Scientist: The starting design is an antibody Fv against a predicted CoA-binding protein from Clostridiaceae.

Target: MEAKDFLKYKNWVVAGDVLNEMKYAGRIYQKLNRRGYHVAGLHPKEENPSVFKSFQDLEGEDVKYEVLNLVINPTRGLEIVQDAEAYGIKMVLAQPGARSYEIQDFCVKHGMEYVEGCTLVELSY

Starting design: VH: QVQLVQSGAEVKKPGASVKVSCKASGYTFTDYNMNWVRQAPGQGLEWMGEIRPKDGKTYYDEKFQGRVTMTRDTSISTAYMELSRLRSDDTAVYYCARFVVTIEELEAYWGQGTTVTVSS VL: DIQMTQSPSFLSASVGDRVTITCRASQSVLNRLAWYQQKPEKAPKRLIYKNIPDGSGVPSRFSGSGSGTEFTLTISSLQPEDFATYYCQQRGRRTYTFGQGTKLEIK

Structure prediction before any mutation:
């Protein structure tokens, strides 16, 4: 699958600093919402209750999330991807700066689609 | 079609407890959280807490911590809210609600409400 | 915890008027905000979630806008059936918070 193929799925998690509209995570979150996607923000260190800290927190959402967009450093990204696997995420899109061999290897070994791409580019229309 | 049917009105004395039931139908009960909201006469909506029917986990608003207990029985698709040590200012309509948006169901669903009157 | 404040608390308007109701959050709620309508002695009805109408039954005169900390519900041409109390609602990780409500009455 390519990055554009993930846009067919409507339920996304953006892992990163989604409250900062000047950063890629914030810009991606806002653009996905404007395009009619169901988007949750996730960051393990965020204290604002509108951002989720883990996939266990997402169990309270009545939407089953399908795509994980990594916009966070790869060390935290790997932990998040492991959590995402347990939740049932099958599609991981890694932004520049969020990529690592360890993340890719984990996804491959666990039957998850791992794609390197840029969500803002795929949403340019 | 989703339905949430609540138990009937209750009249209680201060210091008693009340347990309100909410029977769900038209969907898979364990797939969606159940919320409880109350509304005192002439007042706004007040969220009390939620229960996850799959495992029974609960999250309560701070105001009700220590007095509210939310439970469920998955075999009969029913959620319960129990409020203890009632006071006169607990007089309200109590609603169960499923705050859900799906592609096929674009509405939140509410029970009909249960009036609880606390008077001496 | 996130506090939600609506303004105005009370609004008097005529049929055909354009009305706006504002909801302000104490910190960003991103776009996770709903608008509810409640008529006397009825359960609330969700009109809008994430600025999107909550189904085909919501009249097109209702629209939502905003993000972050400030949100607006607009009724473009008020109808007799629109006189009701309106609430905003946000969802955090494990809690919901309602605004205090805006009562819309006929002038």
């Amino acid at each position: 699958m390519e990055a554009k193929d993930f846009l067919k799925y409507k339920n996304w998690v953006v892992a990163g600093d989604v409250l900062n509209e000047m950063k890629y995570a914030g810009r991606i979150y806002q653009k996905l919402n404007r395009r009619g996607y169901h988007v949750a923000g996730l960051h393990p260190k965020e204290e604002n209750p509108s951002v989720f800290k883990s996939f266990q927190d997402l169990e309270g959402e009545d939407v089953k999330y399908e795509v994980l967009n990594l916009v966070i450093n790869p060390t935290r990204g790997l932990e998040i991807v492991q959590d995402a696997e347990a939740y049932g995420i099958k599609m991981v899109l890694a932004q520049p700066g969020a990529r690592s061999y360890e993340i890719q290897d984990f996804c491959v070994k666990h039957g998850m689609e791992y794609v390197e791409g840029c969500t803002l580019v795929e949403l340019s229309y | 079609q989703v339905q949430l049917v609540q138990s009937g009105a209750e009249v209680k004395k201060p210091g008693a407890s009340v347990k309100v039931s909410c029977k769900a139908s038209g969907y898979t009960f364990t797939d969606y959280n159940m919320n409880w909201v109350r509304q005192a006469p002439g007042q706004g909506l007040e969220w009390m807490g939620e229960i996850r029917p799959k495992d029974g986990k609960t999250y309560y608003d701070e105001k009700f911590q220590g007095r509210v207990t939310m439970t469920r029985d998955t075999s009969i698709s029913t959620a319960y809210m129990e409020l203890s040590r009632l006071r006169s200012d607990d007089t309200a309509v109590y609603y169960c609600a499923r705050f859900v948006v799906t592609i096929e169901e674009l509405e939140a669903y509410w029970g009909q409400g249960t009036t609880v009157t606390v008077s001496s | 915890d996130i506090q939600m404040t609506q303004s105005p608390s009370f609004l008097s308007a005529s049929v055909g008027d354009r009305v706006t109701i504002t909801c302000r959050a104490s910190q960003s709620v991103l776009n996770r905000l709903a608008w509810y309508q409640q008529k006397p002695e009825k359960a609330p009805k969700r009109l809008i979630y994430k600025n999107i109408p909550d189904g085909s039954g919501v009249p097109s005169r209702f629209s939502g806008s905003g993000s972050g900390t400030e949100f607006t519900l607009t009724i473009s041409s008020l109808q007799p059936e629109d006189f009701a109390t309106y609430y905003c609602q946000q969802r955090g990780r494990r809690t919901y918070t309602f605004g205090q409500g805006t009562k819309l009455e006929i002038k």

How does it sit?

Colleague: Every structure and outcome here is computed, and none has been checked by experiment. I call the binder's heavy and light chains HC and LC, numbering each sequentially.

LC makes most of the contacts. Its Ile2, Ser28, Leu30 and Arg93 gather around the target loop from Asn48 to Lys53, while its Arg32 and Arg91 form salt bridges with target Glu61. HC Asn33 hydrogen-bonds to target Gly60 and Asp62.

Scientist: Taking that as the baseline, what does HC Phe99Met + LC Asn31Asp do?

Colleague: This mutant is far less likely to bind, by the model. Originally, LC Asn31 hydrogen-bonds to target Tyr29 and Asn33, and HC Phe99 grazes target Asp62. The mutant has no reliable placement, so I can't describe new contacts or blame either substitution alone.

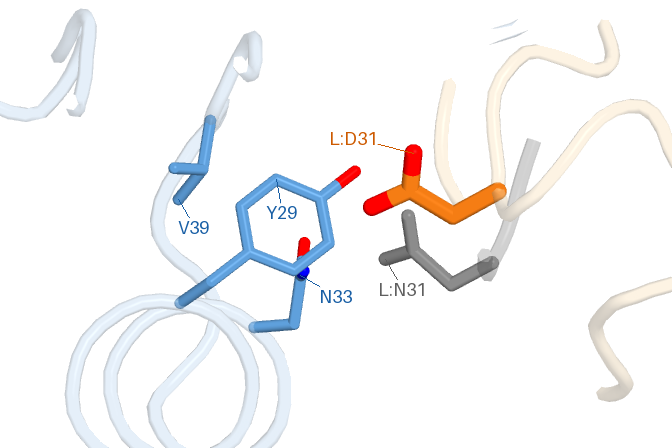
LC Asn31Asp beside target Tyr29, Asn33 and Val39, with the old side chain gray, the new one orange and target residues blue. In every panel, a dashed line is a polar contact in that particular model; the description keeps to bonds found in a majority of the models.

Scientist: What about LC Arg94Tyr?

Colleague: It is predicted to stabilize the complex and becomes the baseline. In CDR-L3, a salt bridge to target Asp57 gives way to a hydrogen bond, and elsewhere HC Arg52 gains a hydrogen bond to the backbone of target Glu59. Tyrosine may satisfy the aspartate while letting the neighboring loops settle better.

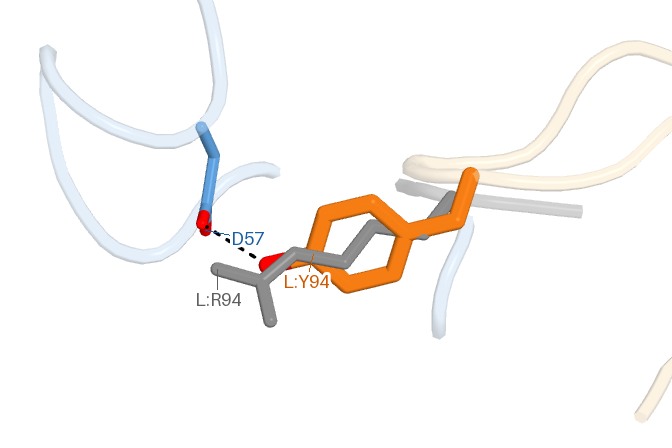
LC Arg94Tyr beside target Asp57.

Scientist: And LC Asn31Phe?

Colleague: By the model, this mutant is more likely to bind, so it carries forward. The CDR-L1 residue gives up its hydrogen bonds and lays a ring against target Gln30, Asn33 and Arg34. That helix may reward broad packing over small polar contacts. LC Lys50 also gains hydrogen bonds to target Asn33 and the Tyr37 backbone, and LC Gln27 meets target Asn48.

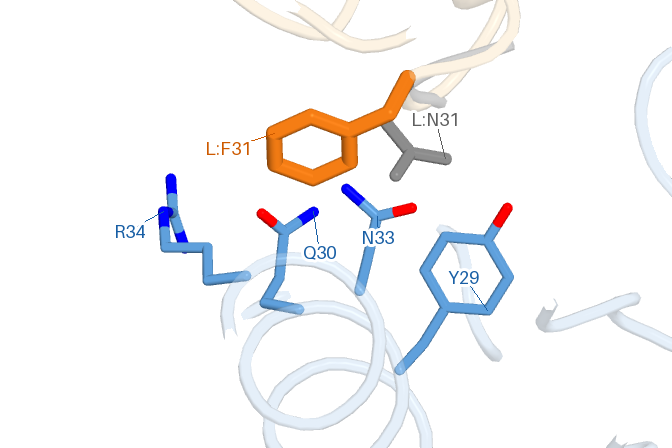
LC Asn31Phe with target Tyr29, Gln30, Asn33 and Arg34.

Scientist: How does LC Arg93Lys fare?

Colleague: It is predicted to destabilize the complex, so arginine stays. In CDR-L3, arginine hydrogen-bonds to the target backbone at Glu47, Asn48 and Val51. Lysine keeps the main-chain bond to target Pro49 and gains a salt bridge to Asp57, but loses those other bonds and some packing. Charge alone apparently cannot replace arginine's flat, branched set of donors.

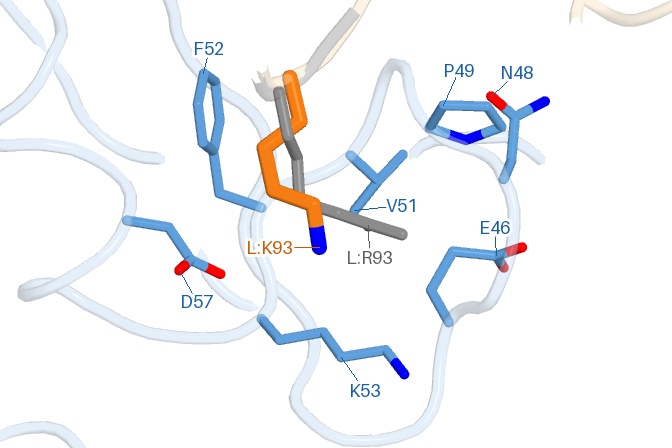
LC Arg93Lys with target Asn48, Pro49, Val51, Phe52, Lys53 and Asp57.

Scientist: What happens with LC Gly92Leu?

Colleague: The mutant is much less likely to bind, by the model, and is set aside. This CDR-L3 glycine lightly touches target Pro49, Ser50 and Phe52, and leucine yields no dependable pose. There may be no room for a side chain, or the loop may need a backbone shape that glycine allows.

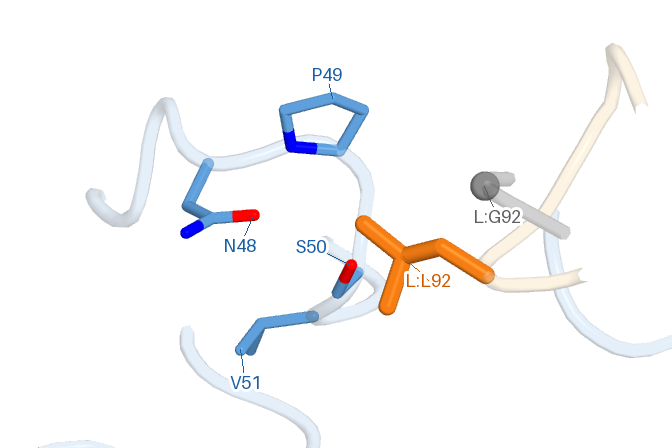
LC Gly92Leu laid onto the earlier design's pose, with target Asn48, Pro49, Ser50 and Val51.

Scientist: And LC Gly92Val + LC Arg93Asn?

Colleague: Together they are predicted to destabilize the complex severely, leaving the baseline unchanged. The mutant cannot be placed with confidence. Valine may crowd the glycine's position, and asparagine may be too short for arginine's bonds to the target loop, but the effects can't be separated.

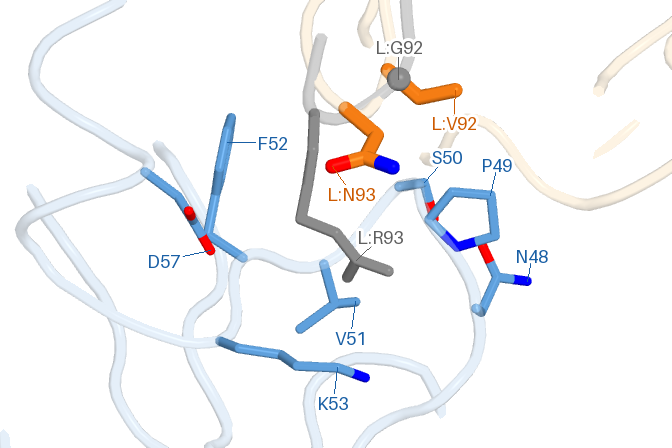
LC Gly92Val + LC Arg93Asn with target Asn48 through Lys53 and Asp57.

Scientist: What does LC Arg32Gly do?

Colleague: It makes the design far less likely to bind, by the model, and is dropped. This CDR-L1 arginine rests on target Phe52 and pairs with Glu61. Glycine can supply neither contact and may loosen the loop, which could explain why no clear pose emerges.

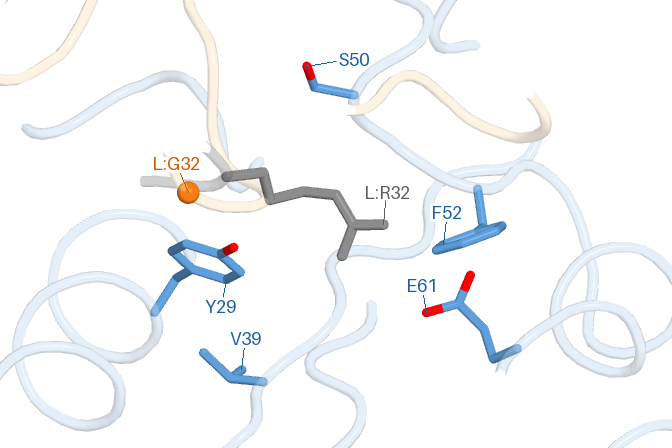
LC Arg32Gly with target Tyr29, Val39, Ser50, Phe52 and Glu61.

Scientist: And HC Thr102Gly?

Colleague: This substitution is predicted to stabilize the complex and joins the baseline. Threonine in CDR-H3 only brushes target His38 and Val63. Glycine does the same and also grazes target Asn11, so the contacts don't explain the gain.

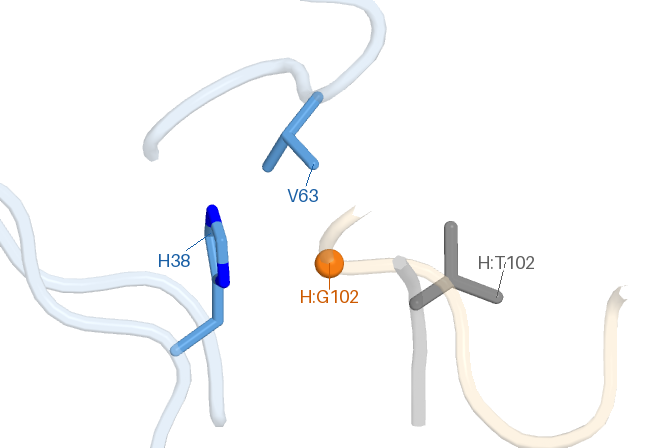
HC Thr102Gly near target His38 and Val63.

Scientist: How about LC Gly92Arg?

Colleague: It is predicted to destabilize the complex greatly, so glycine remains. In the baseline, glycine just reaches target Pro49, while arginine gives no trustworthy arrangement. Since charged and hydrophobic replacements fare alike, I suspect a constraint of space or backbone shape.

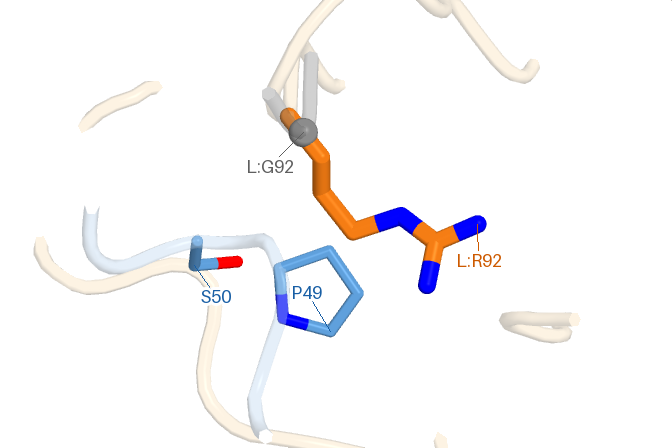
LC Gly92Arg near target Pro49 and Ser50.

Scientist: What comes of HC Tyr32Asn + LC Lys50Asn?

Colleague: The mutant is more likely to bind, by the model, and both substitutions are kept. In CDR-H1, packing against target Asp62 dwindles to a light touch. In CDR-L2, asparagine keeps the hydrogen bond to target Asn33 but loses the one to the Tyr37 backbone. Those losses don't account for the improvement, and neither substitution can take sole credit.

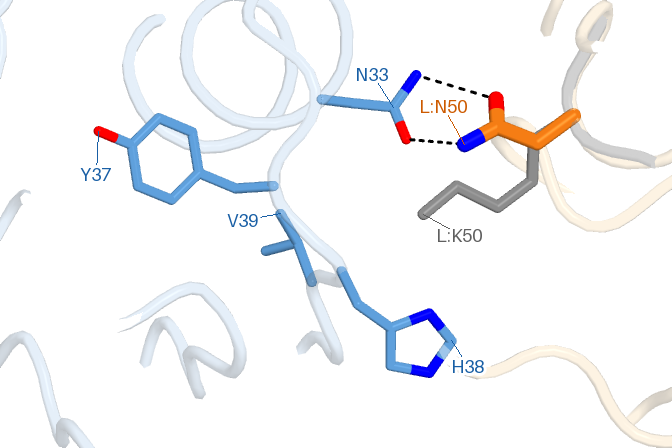
LC Lys50Asn with target Asn33, Tyr37, His38 and Val39.

Scientist: And LC Tyr94Lys?

Colleague: By the model, it is less likely to bind, so tyrosine stays. Tyrosine both hydrogen-bonds to target Asp57 and lies against it, whereas lysine hardly engages it despite the opposite charge. LC Arg93 also loses a bond it now makes to the backbone of target Glu46. Fit seems to matter more than charge here.

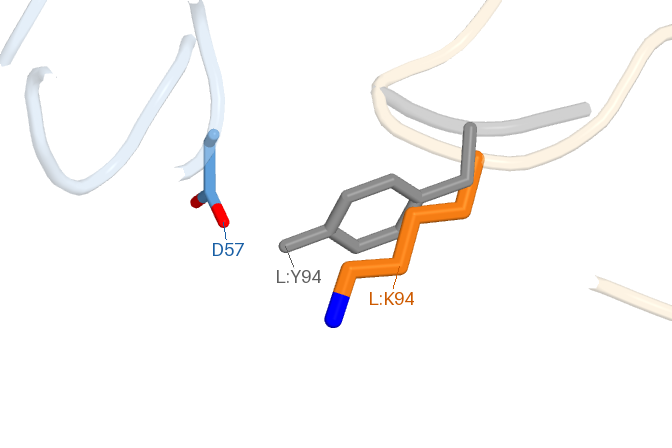
LC Tyr94Lys beside target Asp57.

Scientist: What about LC Arg32Tyr + LC Gln90Met?

Colleague: The pair is predicted to destabilize the complex sharply and isn't kept. Tyrosine loses arginine's contacts with target Phe52 and Glu61, merely skimming Tyr65. In CDR-L3, methionine loses glutamine's faint contact with target Ser50. LC Leu30 gains contacts, but HC Ile103 leaves target His38 and LC Phe31 leaves target Tyr29. Losing the arginine plausibly contributes, given the glycine mutant there, though methionine may too.

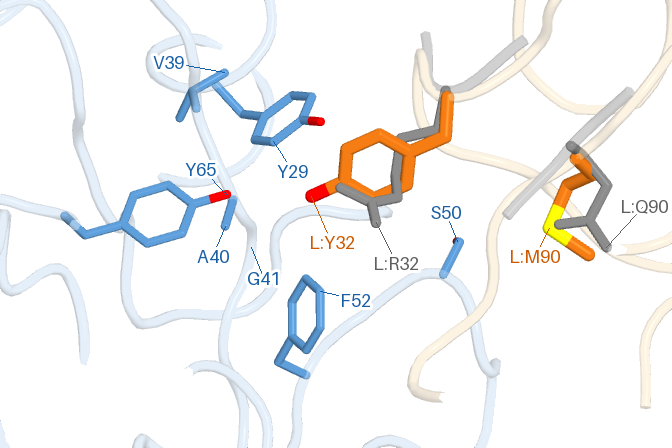
LC Arg32Tyr + LC Gln90Met with target residues including Tyr29, Ser50, Phe52 and Tyr65.

Scientist: How does HC Asn32Tyr + LC Tyr94Arg compare?

Colleague: It is less likely to bind, by the model, and the baseline holds. These reversions restore HC packing on target Asp62 and the LC salt bridge to target Asp57, while LC Arg93 loses its bond to target Glu46. That fits the earlier preference for LC Tyr94, but leaves the HC substitution's own effect unknown.

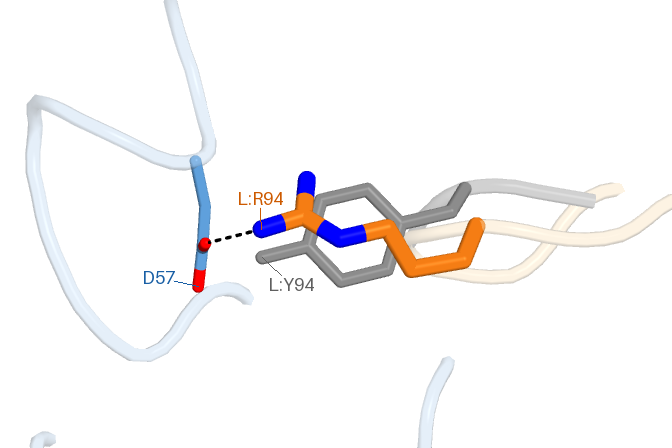
LC Tyr94Arg beside target Asp57.

Scientist: What does HC Arg52Tyr do?

Colleague: It is predicted to destabilize the complex, so arginine is retained. This CDR-H2 position trades a hydrogen bond to the backbone of target Glu59 for packing on Gly60, and LC Arg93 again loses target Glu46. The exposed backbone seems better served by a long, flexible donor than by a ring.

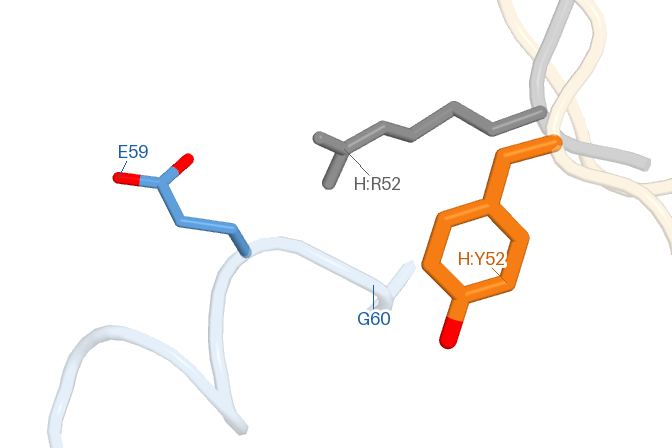
HC Arg52Tyr near target Glu59 and Gly60.

Scientist: And HC Val101Ile?

Colleague: The mutant is about as likely to bind as the baseline, by the model, and valine stays. Valine in CDR-H3 sits against target His38, while isoleucine only grazes His38 and Val63. That particular packing may contribute little.

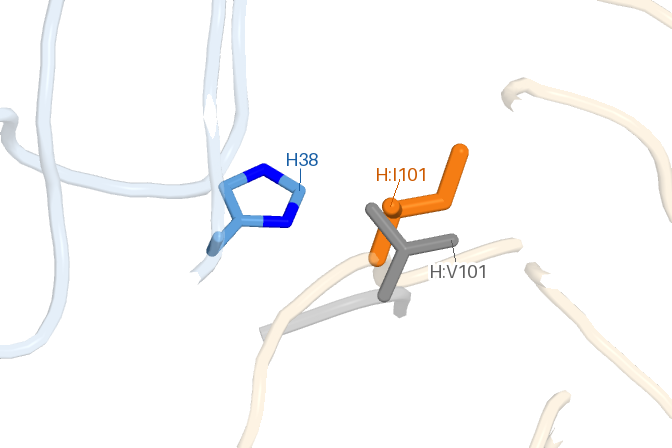
HC Val101Ile beside target His38.

Scientist: Which design comes out best overall?

Colleague: The one carrying HC Tyr32Asn + HC Thr102Gly + LC Asn31Phe + LC Lys50Asn + LC Arg94Tyr. By the model, it is far more likely to bind than the start, and its interface is confidently predicted.

Its sequence: VH: QVQLVQSGAEVKKPGASVKVSCKASGYTFTDNNMNWVRQAPGQGLEWMGEIRPKDGKTYYDEKFQGRVTMTRDTSISTAYMELSRLRSDDTAVYYCARFVVGIEELEAYWGQGTTVTVSS VL: DIQMTQSPSFLSASVGDRVTITCRASQSVLFRLAWYQQKPEKAPKRLIYNNIPDGSGVPSRFSGSGSGTEFTLTISSLQPEDFATYYCQQRGRYTYTFGQGTKLEIK

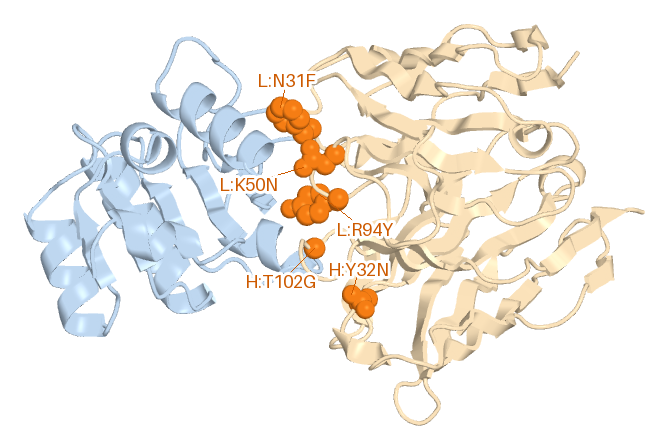
The whole final complex, with the target pale blue, the binder pale orange and side chains that differ from the start as orange spheres.

Scientist: So what does this target want from a binder?

Colleague: The predictions favor arginines where they reach the target's loop backbone or its Glu61: LC Arg93 along target Glu46 to Val51, LC Arg32 and Arg91 at target Glu61, and HC Arg52 at target Glu59. They favor aromatic side chains too, with LC Phe31 on the target helix from Tyr29 to Arg34 and LC Tyr94 at target Asp57. Glycine is preferred at LC 92 and HC 102, while asparagines at HC 32 and LC 50 are supported only as a pair.

They argue against adding a side chain at LC 92, replacing LC Arg32, LC Arg93 or HC Arg52, and choosing a positive residue at LC 94 simply because it faces an acid.